Biochemist: The target is a class I SAM-dependent methyltransferase from Halobacteria: MSRQDEVAHPLVAAVYDWVVPERFLFARHRQYLASGLSGRVLDVGAGTGATFPHLARNGDGCEVHAIEPDPYMRKRASQKAADAGLEVHLRGDRAESLPYVDDAFDAVLSSLVFCTIGDPDAALAEVARVLRPGGELRFLEHVRADGWRASGQELLNPVWNRLAGGCNLERETVERFVCHPDLEVLEIERLEAGIFPAEPIVRGRLRRREGSCVSE

The starting minibinder is: MSHGKFHIELSFTKEFYEKAKDLLYKNKDLILKVEEDDDFYYVYVNLSNAFDPEIFERIVNLFKRLDELADQ

Predicted complex (target, then binder):
């Protein structure tokens, strides 16, 4: 029992969270994002390319594009793609202004990136724009609200649940996805990541609404 | 809450797990369990004693060594 060091627990956990290599995290969920795709696929916020090995498993039916503004990350992502035998059209643009035409992609993947984007509403509008009607956004994101800690255990959940709605919660990426007028939720699943000091992970698929855009 | 234990779950491809076996064995006292599905091994690193400076340093070094192996 840690009687005298309870204050030090959060600090130690924060240090471990920073030193854990991302490449070893969330593999089953990255496979969820990448599995069974064909056609033109965009990985928004590719980072060091952690999803690329999973995309490579789809074989030659998949044309992969990726966005990563950080040139250091992009260099590592380029090497990761080469190591996986995957050709990736990698660009340094930002998610808030994607360098693609409307309806260009069959799928867009977002892996743990929206919490770092400066204007997530603009980025989501761009994602919806570049997805073709019927195309899919697949995501893996942290729940940024403190509610996961409260709802998961006994300490804070009654107050948090009572505050219901977005005004006392940080605007969560998941709420942005679900509320977007051009996107339809196909599935959403909340998962315990099993990682201290883990935030809950949410993964899901949304479809760009088909509308009557071509049948006019 | 049913988590109970301080840990972190690492995911390794089958190929990488084979490269990491010796390193994991040398640090098996830091490993709670290893699980496997069709695609990955899941290695659970015990953080419960991480406030001991020696254990803390070993865990950080383990993560660094794994990252180095993955770069090879």
């Amino acid at each position: 029992m840690s009687r005298q060091d309870e204050v030090a627990h959060p600090l130690v956990a924060a240090v471990y969270d920073w030193v854990v290599p991302e490449r070893f995290l969330f593999a089953r969920h990255r496979q969820y994002l990448a599995s069974g795709l064909s056609g033109r696929v965009l990985d928004v916020g590719a980072g060091t390319g952690a999803t690329f090995p999973h995309l490579a498993r789809n074989g030659d039916g998949c044309e992969v594009h990726a966005i990563e503004p950080d040139p250091y990350m992009r260099k590592r992502a380029s090497q990761k793609a080469a190591d996986a035998g995957l050709e990736v059209h990698l660009r340094g643009d930002r998610a808030e202004s994607l360098p693609y035409v409307d309806d260009a992609f069959d799928a867009v993947l977002s892996s743990l990136v929206f919490c770092t984007i400066g204007d997530p509403d603009a980025a989501l509008a761009e994602v919806a724009r570049v997805l073709r009607p019927g195309g899919e956004l697949r995501f893996l994101e942290h729940v940024r609200a403190d509610g996961w800690r409260a709802s998961g255990q006994e300490l804070l959940n009654p107050v948090w649940n009572r505050l219901a709605g977005g005004c006392n919660l940080e605007r969560e990426t998941v709420e942005r996805f679900v509320c977007h007028p051009d996107l339809e939720v196909l599935e959403i699943e909340r998962l315990e990541a099993g990682i201290f000091p883990a935030e809950p992970i949410v993964r899901g698929r949304l479809r760009r609404r088909e509308g009557s855009c071509v049948s006019e | 809450m049913s988590h109970g234990k301080f840990h972190i779950e690492l995911s390794f491809t089958k190929e990488f797990y084979e490269k990491a076996k010796d390193l994991l064995y040398k640090n098996k006292d830091l490993i709670l369990k290893v699980e496997e599905d069709d695609d990955f091994y899941y290695v659970y690193v015990n953080l419960s004693n991480a406030f001991d400076p020696e254990i803390f340093e070993r865990i950080v070094n383990l993560f660094k060594r794994l990252d180095e192996l993955a770069d090879q």

Structural biologist: All the structures and binding outcomes here are computed predictions, not measurements.

Biochemist: Is the binder edit T13Y enhancing, neutral or detrimental for affinity?

Structural biologist: Strongly enhancing, in the prediction. Binder T13, on strand 1, has no stable contact, whereas tyrosine reaches target Q31, H54 and R57 and hydrogen-bonds to H54. Its long aromatic side chain probably spans a gap that threonine cannot. The binder also shifts: its E15 forms a salt bridge with target R57 and its F40 meets target R28, while its S11 leaves target A27 and its F51 leaves target A8 and V12. This candidate becomes the parent sequence.

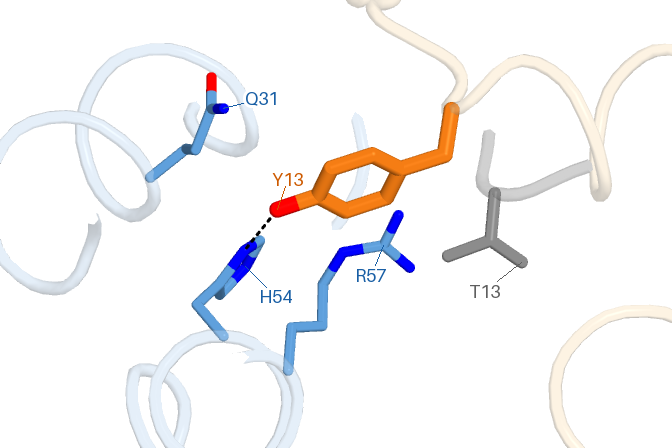
T13Y beside target Q31, H54 and R57, with the old side chain gray, the new one orange and target residues blue. Dashes in these pictures mark polar contacts in a single prediction; the text counts only contacts that most of the models share.

Biochemist: Does binding survive S11P intact?

Structural biologist: No, predicted binding weakens sharply. Binder S11, on strand 1, makes a backbone hydrogen bond with target F24 and rests against R28. Proline touches target L25 and R28 but loses that bond, plausibly because it has no amide hydrogen to donate. The parent sequence keeps serine.

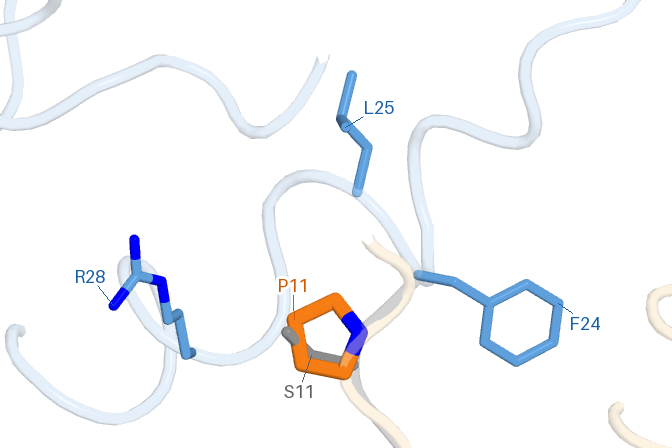
S11P near target F24, L25 and R28, with the old binder overlaid on the new pose.

Biochemist: How does F6M/Y13A/E15T alter recognition of the target?

Structural biologist: Modelled recognition becomes much worse, so the edits are dropped. Binder loop residue 6 trades target F196 for H9 while keeping P197. Alanine gives up the tyrosine's contacts with target Q31, H54 and R57, threonine on helix 1 loses the R57 salt bridge, and the pose moves. Those losses look costly, though this candidate cannot separate the edits.

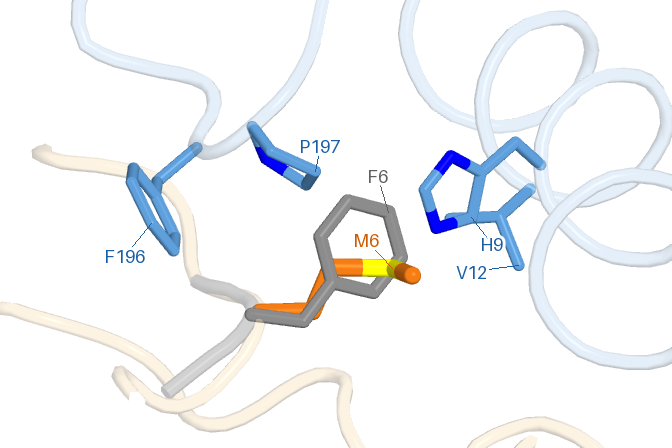
F6M with target H9, V12, F196 and P197, the old binder superimposed on the new pose.

Biochemist: How would you classify the effect of Y42Q on affinity?

Structural biologist: Neutral, as computed. Binder Y42, on strand 3, lies against target R28, which glutamine only grazes. That ring contact seems dispensable. The parent sequence stays as it is.

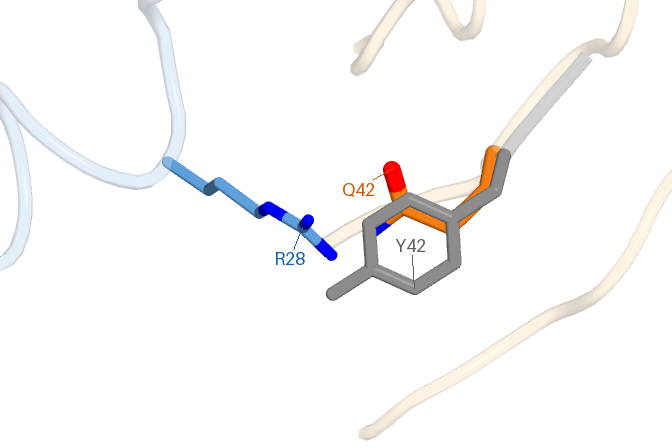
Y42Q next to target R28.

Biochemist: Does binding hold up under F16L/L66F/A70L?

Structural biologist: No, it is predicted to weaken greatly, and the candidate is set aside. Binder residue 16 on helix 1 and residues 66 and 70 on helix 2 all touch target F24 before and after, and residue 70 also retains target R23. The contacts don't explain the drop, although the reshaped side chains may fit less well around that ring.

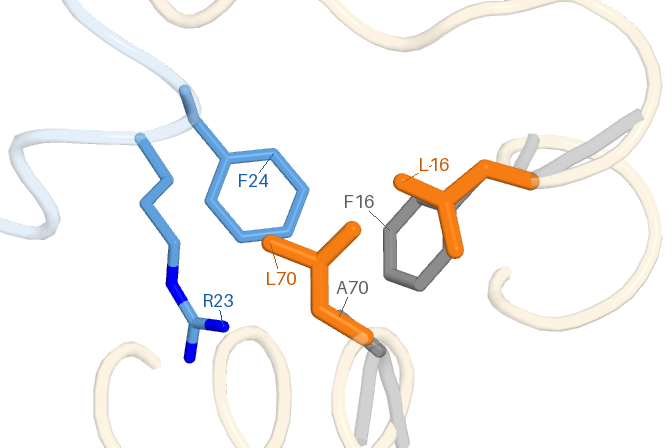
A70L and F16L by target R23 and F24, with the old binder overlaid on the new pose.

Biochemist: What does L10F/Y13F/F40N do to recognition?

Structural biologist: It worsens markedly in the prediction. The binder repositions, and its strand 1 residue 10 adds target L25 to P21 and F24. Without the hydroxyl, binder residue 13 loses its hydrogen bond to target H54 and exchanges Q31 for P53. On strand 3, binder F40 covers target A27, R28 and Q31, whereas asparagine offers only a hydrogen bond to Q31. Any of these edits could contribute, and none is kept.

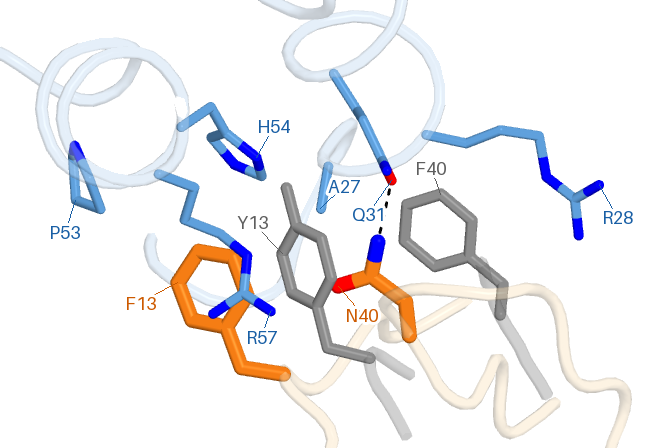
Y13F and F40N among target A27, R28, Q31, P53, H54 and R57.

Biochemist: Is G4W/L10M/E15Q enhancing, neutral or detrimental?

Structural biologist: Detrimental to predicted affinity. Binder G4, in a loop, skims target F196, but tryptophan finds no lasting partner. Methionine keeps target F24 and loses P21, and glutamine gives up the salt bridge to target R57. The pose changes too, parting binder F6 from target P197 and breaking the backbone hydrogen bond between binder H7 and target F196. No single cause is isolated, and the parent sequence stands.

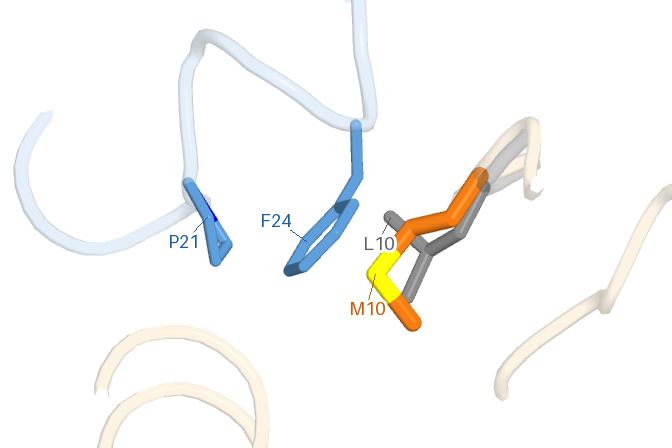
L10M near target P21 and F24, the old binder superimposed on the new pose.

Biochemist: Does binding come through F40L intact?

Structural biologist: No, modelled binding falls steeply. Leucine still meets target R28 and Q31 but misses A27, and elsewhere binder F6 slips off target F196. Hydrophobicity alone seems insufficient: a broad, flat ring probably covers this stretch of target helix better. Phenylalanine stays.

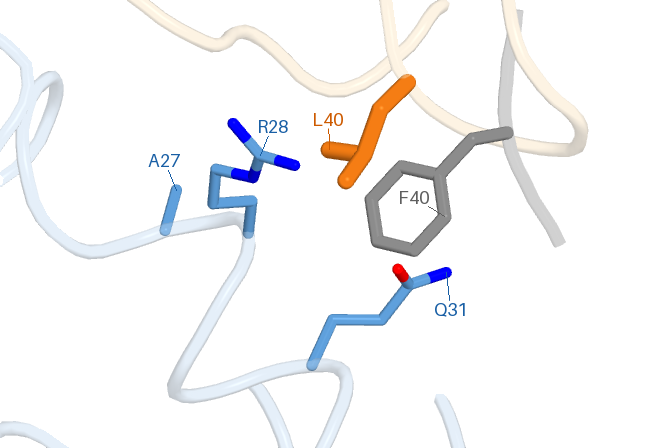
F40L against target A27, R28 and Q31.

Biochemist: How does F40V change the way the binder recognises the target?

Structural biologist: Predicted recognition is far poorer, so valine is not adopted. The binder cannot be placed reliably, which leaves its new contacts unknown. Valine is shorter than leucine, so the result fits a need for the ring's reach across target A27, R28 and Q31.

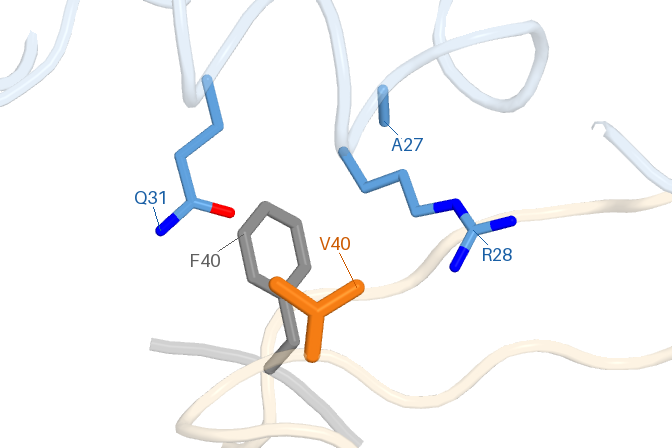
F40V with target A27, R28 and Q31.

Biochemist: How would you class I8F/F63I/D71Q?

Structural biologist: As highly detrimental to computed affinity. Binder residue 8, on strand 1, keeps target P21 and I195 but swaps L25 for V15. On helix 2, binder residue 63 adds target V19 to P21, while residue 71 loses its salt bridge with target R23. Either altered nonpolar packing or the missing charge could be responsible. The parent sequence is unchanged.

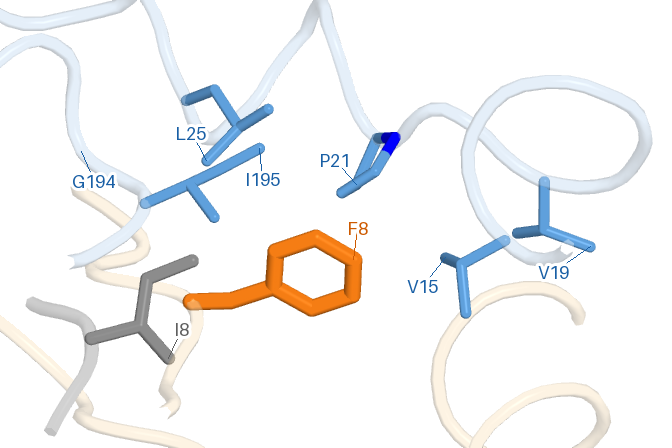
I8F amid target V15, V19, P21, L25, G194 and I195.

Biochemist: Does binding survive G4V?

Structural biologist: Yes, it is predicted to remain intact. Valine settles against target F196, which the binder's glycine hardly reaches, yet the added contact brings no clear benefit. The edit is not carried forward.

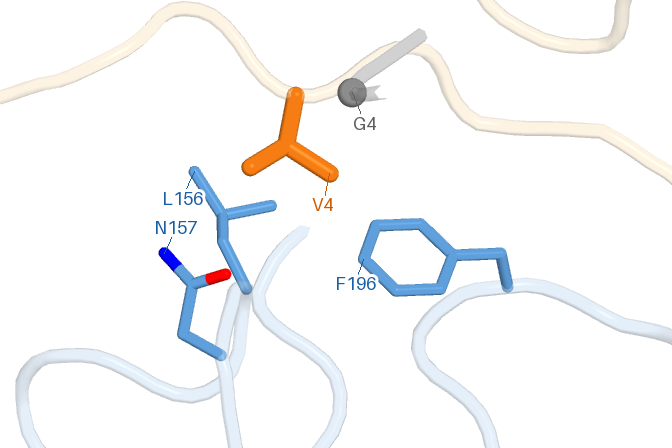
G4V near target L156, N157 and F196, with the old binder overlaid on the new pose.

Biochemist: How does E15Q alone affect recognition?

Structural biologist: Modelled recognition worsens greatly. Glutamine is about the size of glutamate but uncharged, and the salt bridge to target R57 disappears, suggesting that the charge matters. New contacts elsewhere with target H9, Y16 and Q31 don't compensate. The contacts leave unclear why the drop is milder alongside G4W/L10M. The parent sequence retains its acid.

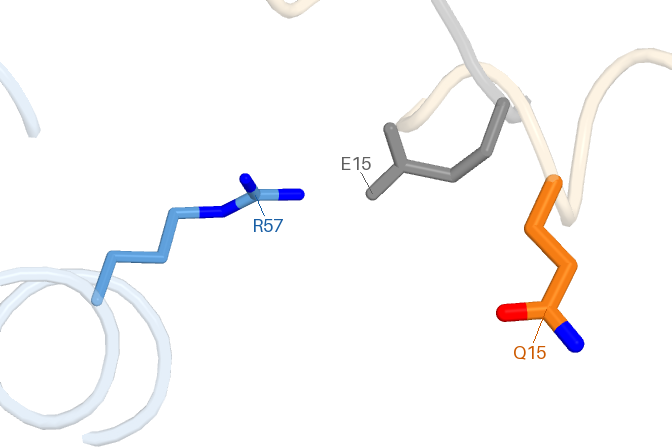
E15Q beside target R57.

Biochemist: Is E15D/D39E/D67E enhancing, neutral or detrimental?

Structural biologist: Enhancing, by prediction, and this candidate becomes the parent sequence. The shorter aspartate at binder position 15 still pairs with target R57. Binder loop residue 39 only brushes target Q31 in either form. On helix 2, the longer glutamate at binder position 67 preserves the salt bridge with target R23 and also leans on F24. That extra packing may help, but no edit can be credited individually.

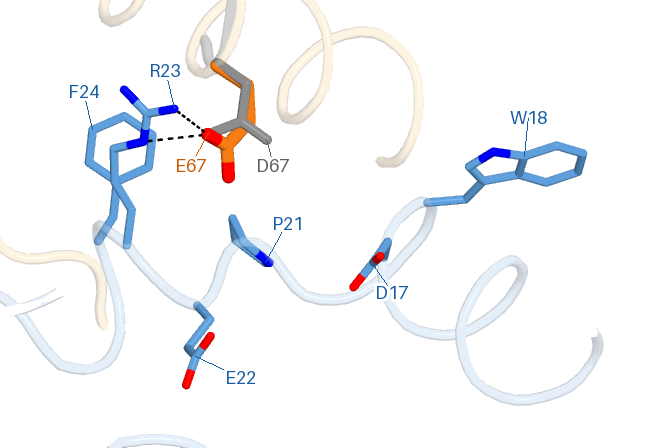
D67E with target D17, W18, P21, E22, R23 and F24.

Biochemist: Does binding stay intact with K5E?

Structural biologist: Yes, expected binding is about the same. This binder loop residue has only a glancing contact with target F196 as lysine or glutamate, which probably explains why reversing its charge matters little. The parent sequence keeps lysine.

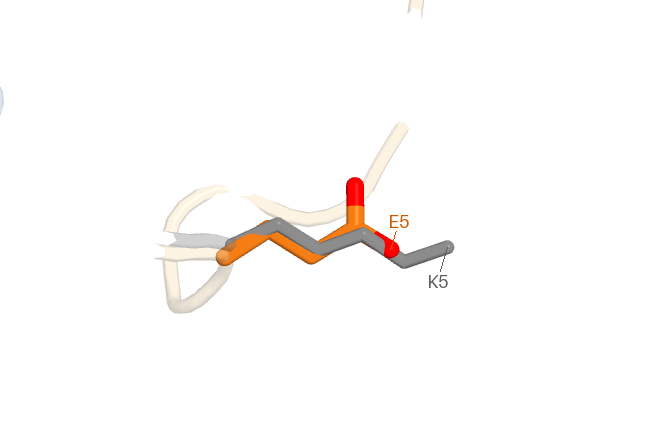
K5E with the old binder overlaid on the new pose and no target residue close enough to draw.

Biochemist: How does F6M on its own alter recognition?

Structural biologist: Predicted recognition is essentially unchanged, and the edit is not kept. Binder F6 sits against target F196 and P197, while methionine scarcely reaches either. That packing seems to add little, which points toward Y13A/E15T as the trouble in F6M/Y13A/E15T, although the parent sequence differs.

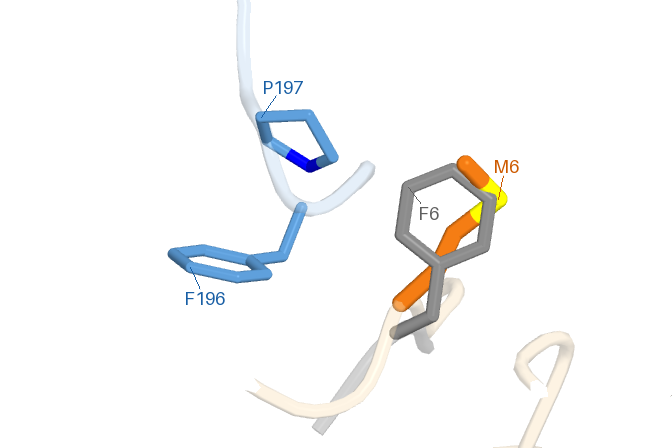
F6M beside target F196 and P197.

Biochemist: Which design comes out best overall?

Structural biologist: The one carrying T13Y/E15D/D39E/D67E, with a confidently modelled interface and far better predicted binding than the start: MSHGKFHIELSFYKDFYEKAKDLLYKNKDLILKVEEDDEFYYVYVNLSNAFDPEIFERIVNLFKRLEELADQ

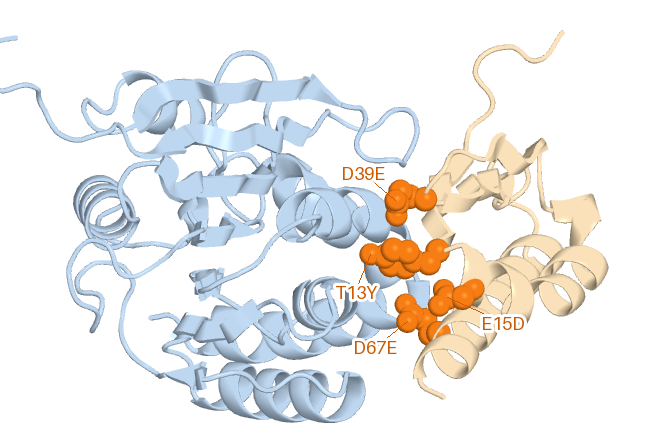
The whole final complex, with the target pale blue, the binder pale orange and side chains that differ from the start as orange spheres.

Biochemist: So what does this target want from a binder?

Structural biologist: The predictions most clearly favor tyrosine at binder position 13, reaching target Q31, H54 and R57; an acid at binder position 15, either length pairing with target R57; and phenylalanine at binder position 40, across target A27, R28 and Q31. They also favor a residue such as serine at binder position 11, whose backbone can hydrogen-bond to target F24.

With less certainty, since these edits come in groups, they favor keeping binder I8, L10, F16, F63, L66 and A70 around the target's nonpolar patch of P21, F24, L25 and I195, and acids at binder positions 67 and 71 facing target R23. Binder positions 4, 5, 6 and 42 each tolerate the single edit tried there.

They disfavor proline at binder position 11, a small side chain at 13, a neutral one at 15, and smaller, nonaromatic replacements at 40.